Antibody variants against 60S ribosomal protein L30

The target is 60S ribosomal protein L30 from Microsporidia: MRGKSNKGDNVTSSLLLAMRTGKYIVGFKRAIKSVIMKKAKCLVISSNFPSTKRKLLEYYSVLAGGLPIIFHSANNEELGSITERGHRLGCISIIDQGEAELIPAKGE

We start from this antibody Fv, with each chain numbered sequentially: VH: EVQLVESGGGLVQPGGSLRLSCAASGFTFDDEPMNWVRQAPGKGLEWVSWINDDGDDIYYADSVKGRFTISRDNAKNSLSLQMNSLRDEDTAVYYCARYGDINNDQTIDVWGQGTTVTVSS VL: DIQMTQSPSSVSASVGDRVTITCRASQGVKHRLAWYQQKPGKAPKFLIYAASRLASGVPSRFSGSGSGTDFTLTISSLQPEDFATYYCLQRFGYHKTFGGGTKVEIK

Predicted structure:
């Protein structure tokens, strides 16, 4: 893996582990629904995610009591490639991080 | 029961236009990316286009790029393919196909029965 | 685009025979490979995803294997209803590509 900064490498590694060992949903509409239904634990979005969609996710995050949103340094083409999804990927909802430590722990 | 039903096929002259529709039922349509796949008479399957769940990210096969436009209307559970500048080689059965998510893996999992497009002088 | 080369183009076999069909990708596709069955005049039917996992309702005589560039679909004991054309599909690339198909004919 040719990483960028330490933060990018750490987030990418944690995201991939969460996707391998946990549960997740891809797609903007499904992500919104997962937040509304209180299933989402964390959102991950690409660096070029459209601002109108980002603001909507932030709005629902506030309504859900401050749901964490991780802004990945990769754009949607890079994120699609890194995750091997076979398409551009702008938005991921993490339902269960599995063995990953992606979601910030309280007071950590 | 999950169903995809295509319509709008027919006979058209080269250079003409045609709009295909696909009615979806039995699943949450706006959760799923969708595809068009075609099959020329006596030939194999050829992927044509993919569209994401909310319609703002799209891929086309090189053979149709610039001539075909995929779109979806999530309020009506419909997928469409606008085909312009049609050529003889576009003659095929056109399938609407769901890009379903199975155990965190996506692939084409549900197919319609197809609609026939014939481009002939 | 990733090219998928499927072989053989056709095979004649008897009921009970073991049939093996291969797909080769022009570049690595990891496990992002699916198999489909198509009978004449019908839409394709989803058989296998992730190279080796059976779709719901698919008989256990079907199996898939491989990763990277070389993939195999095997029918362990051919049945009369297995007469069909089989296609592989890679979804690793942004442009999905099918193999050319293998027609399985019952002797």
């Amino acid at each position: 893996m040719r990483g960028k900064s330490n933060k990018g490498d750490n987030v990418t590694s944690s995201l991939l582990l969460a996707m391998r060992t946990g549960k997740y949903i891809v797609g903007f509409k499904r992500a919104i629904k997962s937040v509304i239904m209180k299933k989402a634990k964390c959102l991950v979005i690409s660096s070029n995610f459209p601002s109108t969609k980002r603001k909507l996710l932030e709005y629902y995050s506030v309504l859900a009591g401050g749901l964490p949103i991780i802004f990945h340094s990769a754009n949607n083409e890079e994120l699609g490639s890194i995750t091997e999804r076979g398409h551009r990927l702008g938005c991921i909802s993490i339902i269960d991080q599995g063995e990953a430590e992606l979601i910030p722990a309280k007071g950590e | 029961e999950v169903q995809l039903v295509e319509s709008g096929g027919g006979l058209v002259q080269p250079g003409g236009s045609l709009r295909l529709s696909c009615a979806a039922s039995g699943f949450t349509f706006d959760d799923e990316p969708m595809n068009w796949v075609r099959q020329a008479p006596g030939k194999g399957l050829e992927w044509v286009s993919w569209i994401n769940d909310d319609g703002d990210d799209i891929y086309y096969a090189d053979s149709v790029k610039g001539r075909f436009t995929i779109s979806r209307d999530n309020a009506k559970n419909s997928l469409s393919l606008q085909m312009n500048s049609l050529r003889d080689e576009d003659t095929a059965v056109y399938y609407c196909a769901r890009y379903g998510d199975i155990n965190n893996d996506q692939t084409i999992d549900v197919w319609g029965q197809g609609t026939t497009v014939t481009v002939s002088s | 685009d990733i090219q998928m080369t499927q072989s053989p183009s056709s095979v004649s076999a008897s009921v009970g025979d073991r049939v093996t069909i291969t797909c080769r990708a022009s570049q690595g596709v990891k496990h992002r490979l699916a198999w489909y069955q198509q009978k004449p005049g019908k839409a394709p039917k989803f058989l296998i995803y992730a190279a080796s996992r059976l779709a719901s309702g698919v008989p256990s005589r079907f199996s898939g294997s491989g990763s990277g560039t070389d993939f195999t679909l095997t029918i362990s004991s051919l049945q009369p209803e297995d007469f069909a054309t089989y296609y592989c599909l890679q979804r690793f690339g942004y442009h999905k590509t099918f193999g050319g198909g293998t027609k399985v004919e019952i002797k």

Every structure and binding effect here is a computational prediction, and none comes from an experiment.

1. We begin with VH N104G and VL Y94R. VH Asn104, in CDR-H3, rests against target Tyr24, while VL Tyr94, in CDR-L3, lies over target Gly86 and His87 and hydrogen-bonds to the Glu77 backbone. The variant ranks worse, so the start remains our working design. Glycine keeps the backbone hydrogen bonds at its position but loses the packing, and arginine trades the tyrosine's contacts for a salt bridge to Glu77. Several hydrogen bonds elsewhere also disappear, and either substitution could be responsible.

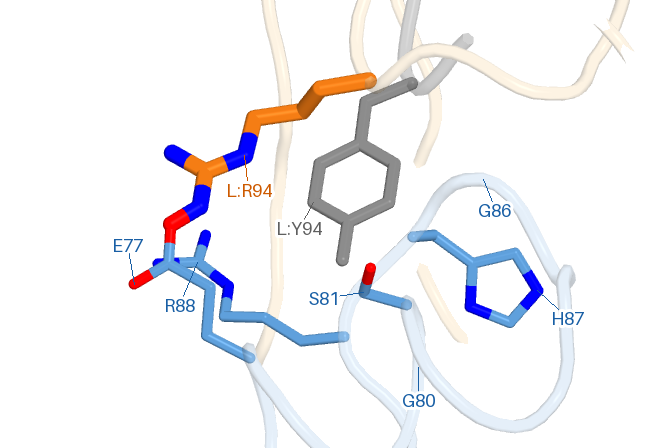
VL Y94R is shown with the old side chain in gray, the new one in orange, and target residues including Glu77, Gly86 and His87 in blue. Throughout, dashed lines are the polar contacts of just the one model drawn; only those that persist from model to model count as bonds in the text.

2. Next we pair VH D54V with VL Y94L. VH Asp54, in CDR-H2, forms a salt bridge with target Lys53, and VL Tyr94 has the contacts just described. This pair is predicted to bind worse. Valine leans on target Lys29 instead, and leucine only grazes Gly86 and His87. Losing a charge partner for Lys53 is a plausible cost, though the two effects are not separated.

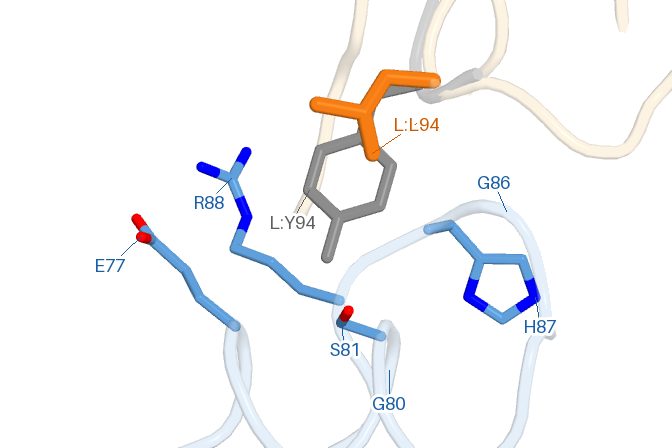
VL Y94L is shown beside target Glu77, Gly86 and His87.

3. Now consider VH D31I, in CDR-H1. The aspartate sits against target Arg30 and Lys33 and forms a salt bridge with the lysine. The substitution is expected to enhance affinity, and it enters the working design. Isoleucine nestles against target Lys29 and Arg30, and neighboring VH Glu32 gains a salt bridge to Arg30. Lysine and arginine have long hydrocarbon stems, which probably give the isoleucine a suitable nonpolar surface.

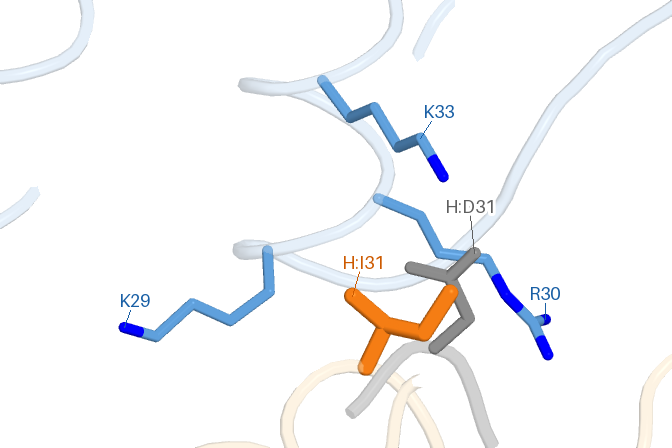
VH D31I is shown with target Lys29, Arg30 and Lys33.

4. VH E32N and VH D56Y change two acidic residues together. Glu32 pairs with target Arg30, and Asp56, in CDR-H2, pairs with target Lys53. The variant comes out far behind in the prediction. Asparagine still hydrogen-bonds to Arg30, and tyrosine settles against target Pro50, but both salt bridges are gone. Neutral contacts seem a poor exchange at one or both sites.

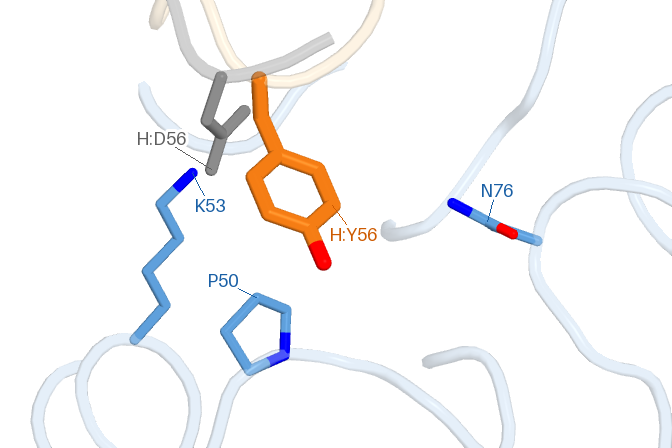
VH D56Y is shown with target Pro50, Lys53 and Asn76.

5. Here we take VH D56Y alone, replacing the partner of target Lys53 while keeping VH Glu32. It ranks far worse than the working design. The ring again meets target Pro50, and the backbone of VH Ile58 again loses its hydrogen bond to target Arg88. This substitution is therefore enough for a large penalty, probably through the missing salt bridge. What E32N does alone remains unknown.

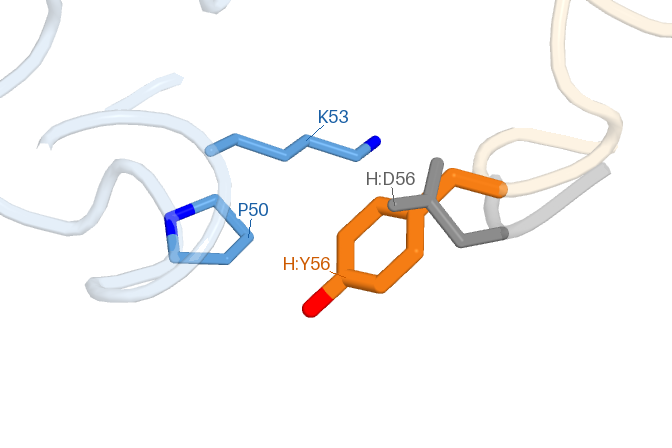
VH D56Y is shown next to target Pro50 and Lys53.

6. This variant combines VH D57Q with VL R91E. VH Asp57 lies along target Arg88 and forms a salt bridge with it, whereas VL Arg91, in CDR-L3, only brushes target Arg85 and Gly86. Predicted binding is about the same, and neither substitution is kept. Glutamine stays against Arg88 without the charge pairing, and glutamate hardly reaches Gly86. This salt bridge may be dispensable, unless the two changes offset each other.

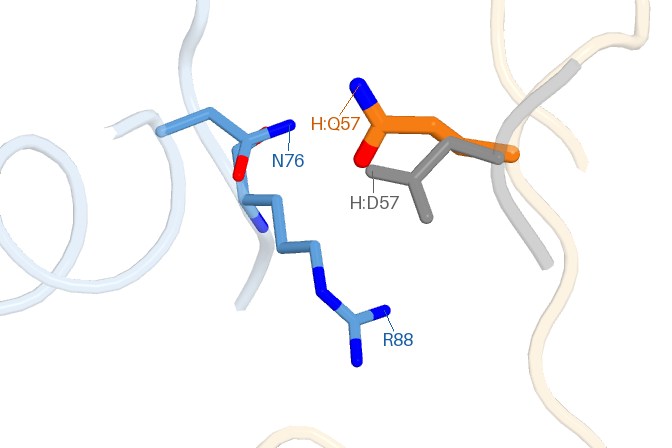
VH D57Q is shown with target Asn76 and Arg88.

7. We turn to VH T28D in CDR-H1 and VL H31K in CDR-L1. Neither original residue has a lasting contact with the target. The pair ranks better, and both substitutions join the working design. VH Asp28 forms a salt bridge with target Lys33, which lost an acidic partner in variant 3, while VL Lys31 makes no steady contact. The new bridge is the likeliest explanation, but we cannot assign the gain to either substitution alone.

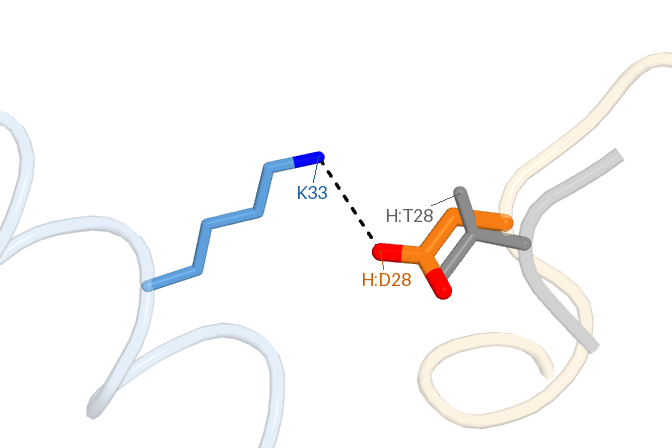
VH T28D is shown with target Lys33.

8. VL F92Y adds a hydroxyl to a CDR-L3 ring that rests on target Glu84. The prediction is essentially unchanged, so phenylalanine stays. Tyrosine meets the same residue and adds no hydrogen bond to the target, which suggests that the ring supplies the contact.

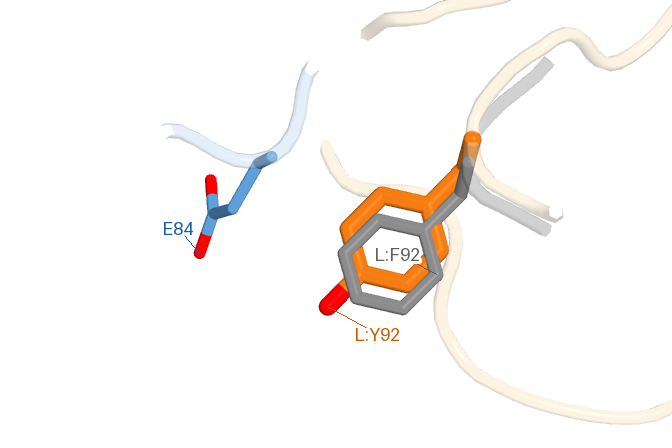
VL F92Y is shown beside target Glu84.

9. Back in CDR-H2, we have VH W50H with VH D57Y. Tryptophan presses against target His87, and aspartate pairs with target Arg88. Together these substitutions are expected to reduce affinity sharply. The smaller histidine loses steady contact with the target, while tyrosine stays against Arg88 and hydrogen-bonds to target Asn76. VL Phe92 also loses its contact with target Glu84. Since variant 6 tolerates losing the Arg88 bridge, suspicion falls on removing the tryptophan, although the tyrosine's bulk could contribute.

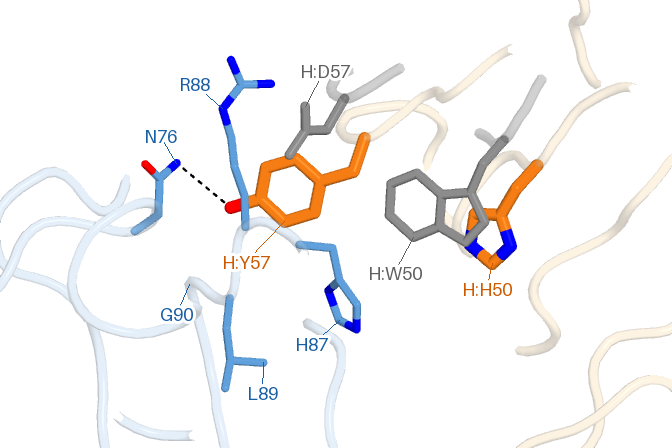
VH W50H and D57Y are shown with target residues including Asn76, His87 and Arg88.

10. VH I31W puts a large aromatic group where isoleucine meets target Lys29 and Arg30. The variant is predicted to bind far worse. Tryptophan contacts target Lys29 and Lys33, leaving Arg30, and VH Asp28 loses its salt bridge to Lys33. Hydrophobicity alone is apparently not enough here: the larger ring may fit poorly and disturb the neighboring charge pair.

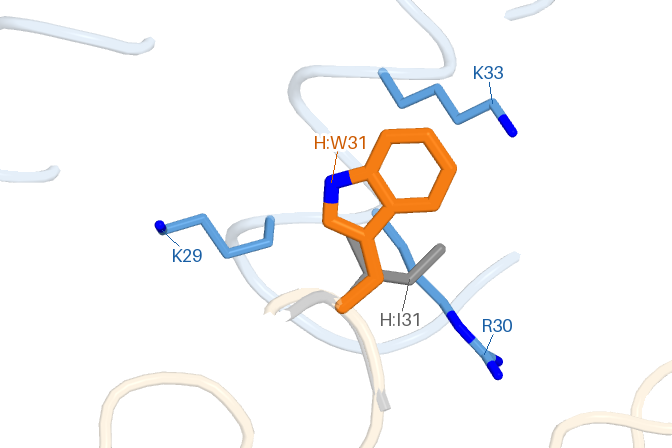
VH I31W is shown among target Lys29, Arg30 and Lys33.

11. VH G100E introduces an acid in CDR-H3, where glycine makes only glancing contact with target Arg30. This substitution is expected to hurt. The glutamate finds no steady partner on the target, while VH Gln106 loses its packing against target Val26, and VL Arg32 against target Arg85. The loop may need glycine's small size or flexibility, and a nearby positive charge does not guarantee a salt bridge.

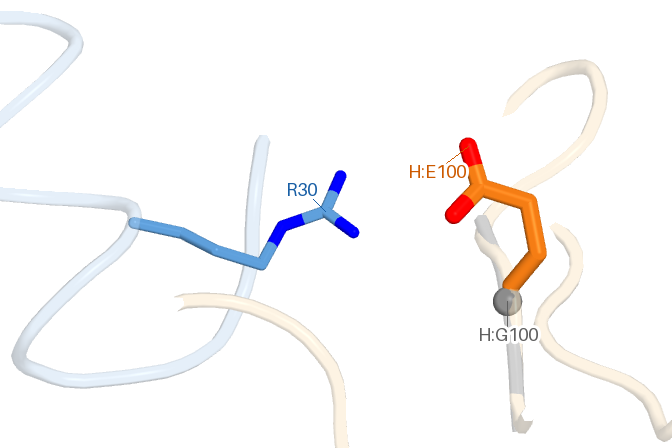
VH G100E is shown with target Arg30.

12. Now we combine VH D53P and VL Y94V. VH Asp53, in CDR-H2, hydrogen-bonds to the backbone of target Phe28 and Lys29, and VL Tyr94 covers target Gly86 and His87. The prediction puts this variant far behind. Proline touches Lys29 but cannot make those hydrogen bonds, and valine scarcely reaches the tyrosine's partners. A new salt bridge from VH Asp54 to Lys29 does not compensate. The lost bonds, or proline's constraint on the loop, are likely causes, though neither substitution is isolated.

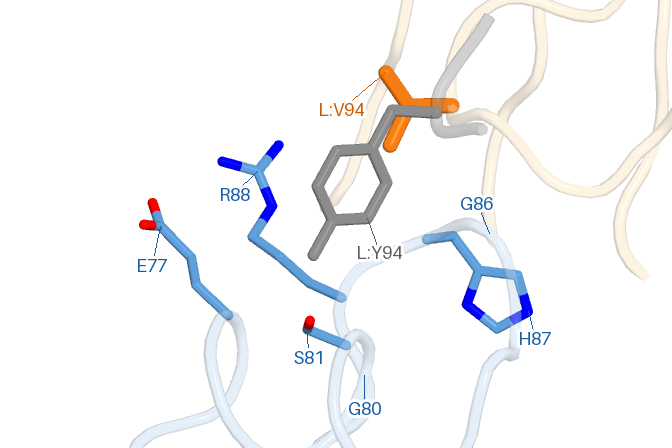
VL Y94V is shown near target Glu77, Gly86 and His87.

13. VH Q106E swaps an amide for a carboxylate in CDR-H3. The glutamine lies against target Val26 and hydrogen-bonds to target Arg85. The variant comes out ahead in the prediction and becomes the working design. Glutamate keeps the Val26 contact, forms a salt bridge with target Arg30, and both touches and hydrogen-bonds to target His87. VH Pro33 also comes to rest on Arg30. The charge probably helps because it reaches a partner with almost no change in side-chain shape.

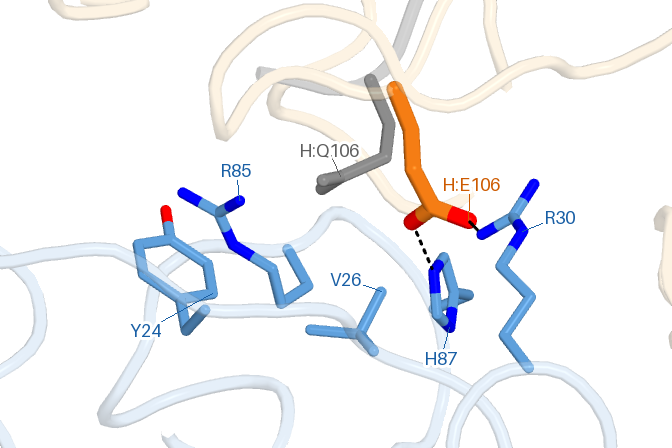
VH Q106E is shown with target Tyr24, Val26, Arg30, Arg85 and His87.

14. VH P33D and VH I58Y come next. Pro33, in CDR-H1, now sits against target Arg30, and Ile58, in CDR-H2, only skims target Arg88. The pair ranks worse. Aspartate forms no salt bridge with Arg30 and merely brushes target His87, while tyrosine remains as marginal as isoleucine. Losing the proline's packing or rigidity may explain the result, although we cannot rule out the tyrosine.

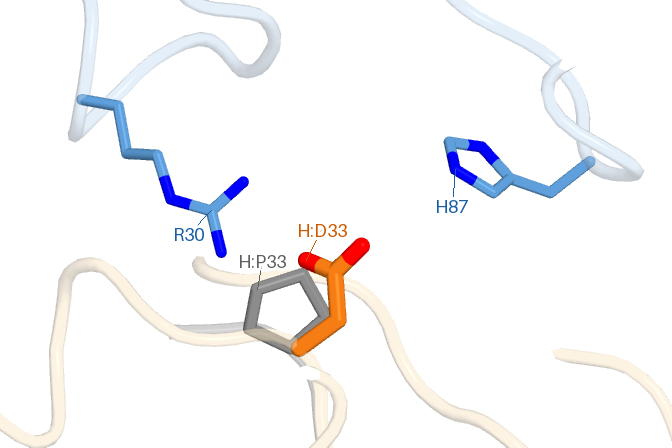
VH P33D is shown with target Arg30 and His87.

15. VL Y94A removes the ring that covers target Gly86 and His87, along with its hydrogen bond to the Glu77 backbone. The variant ranks about level with the working design, which keeps tyrosine. Alanine retains only a faint contact with Gly86, so the contacts do not explain this tolerance. It suggests that the VH substitutions matter more in variants 1, 2 and 12, although those have different backgrounds and different residues at VL position 94.

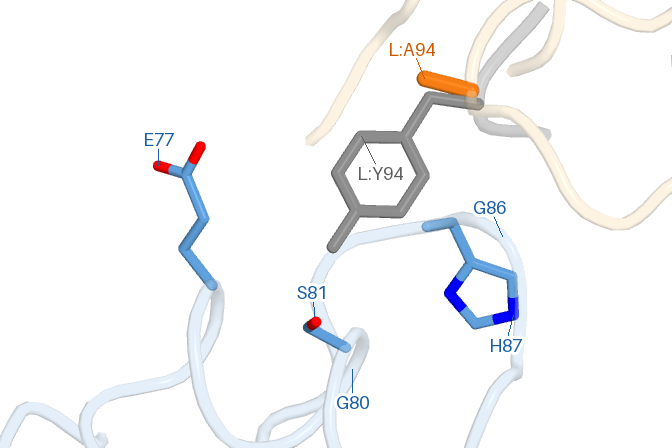
VL Y94A is shown with target Glu77, Gly86 and His87.

16. Consider VH D30R together with VL R32Y. VH Asp30 lightly touches target Lys29. VL Arg32, in CDR-L1, hydrogen-bonds to the backbone of target Glu84 and Arg85 and lies against Arg85, close to its positive charge. Predicted affinity stays about the same, and the pair is not carried forward. VH Arg30 remains peripheral, and VL Tyr32 contacts and hydrogen-bonds to Glu84. VL Arg91 takes over both the backbone bonds and the closeness to Arg85, which may be why little changes.

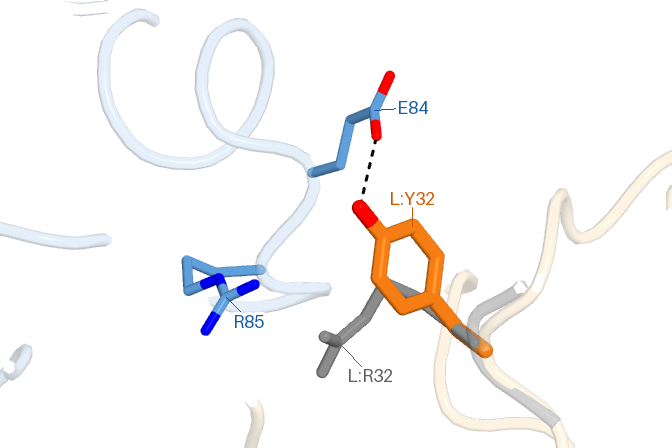
VL R32Y is shown beside target Glu84 and Arg85.

The best design overall is variant 13, which carries VH T28D, D31I and Q106E together with VL H31K. It is predicted to bind far better than the start, and its interface is modelled with confidence.

Here is its sequence: VH: EVQLVESGGGLVQPGGSLRLSCAASGFDFDIEPMNWVRQAPGKGLEWVSWINDDGDDIYYADSVKGRFTISRDNAKNSLSLQMNSLRDEDTAVYYCARYGDINNDETIDVWGQGTTVTVSS VL: DIQMTQSPSSVSASVGDRVTITCRASQGVKKRLAWYQQKPGKAPKFLIYAASRLASGVPSRFSGSGSGTDFTLTISSLQPEDFATYYCLQRFGYHKTFGGGTKVEIK

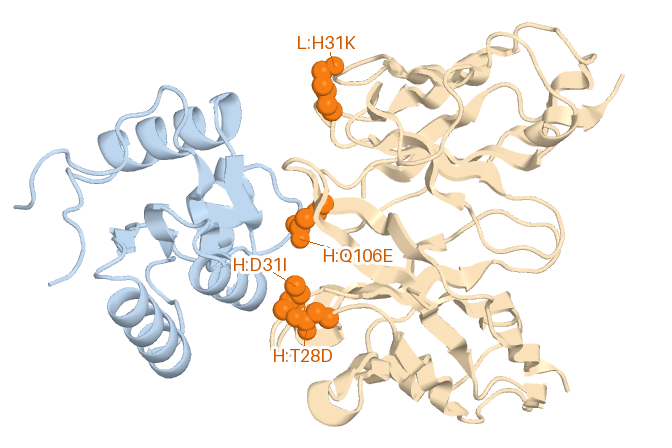
The whole final complex is shown with the target in pale blue, the binder in pale orange, and the side chains that differ from the start as orange spheres.

So what does this target want from a binder? The predictions favor acids placed where they can reach its basic side chains. The clearest cases are VH Asp56 facing target Lys53 and VH Glu106 facing target Arg30 and His87. Paired substitutions give less direct support for VH Asp53 against the target backbone and VH Asp54 at Lys53. VH Asp28 may help too, though its bridge to target Lys33 is not among the final model's steady contacts.

Around these charges, the predictions favor side chains of the appropriate size: a medium aliphatic residue at VH position 31 against target Lys29 and Arg30, glycine at VH position 100, and probably VH Trp50 on His87, VH Pro33 on Arg30 and VH Asn104 on Tyr24. The VL contacts around target Glu84 to His87 look more forgiving, accepting either phenylalanine or tyrosine at VL position 92 and even alanine at VL position 94.

The changes to avoid, on these predictions, are trading the VH Asp56 salt bridge for aromatic packing, crowding VH position 31 with a large ring, and adding an acid simply because a target arginine is nearby.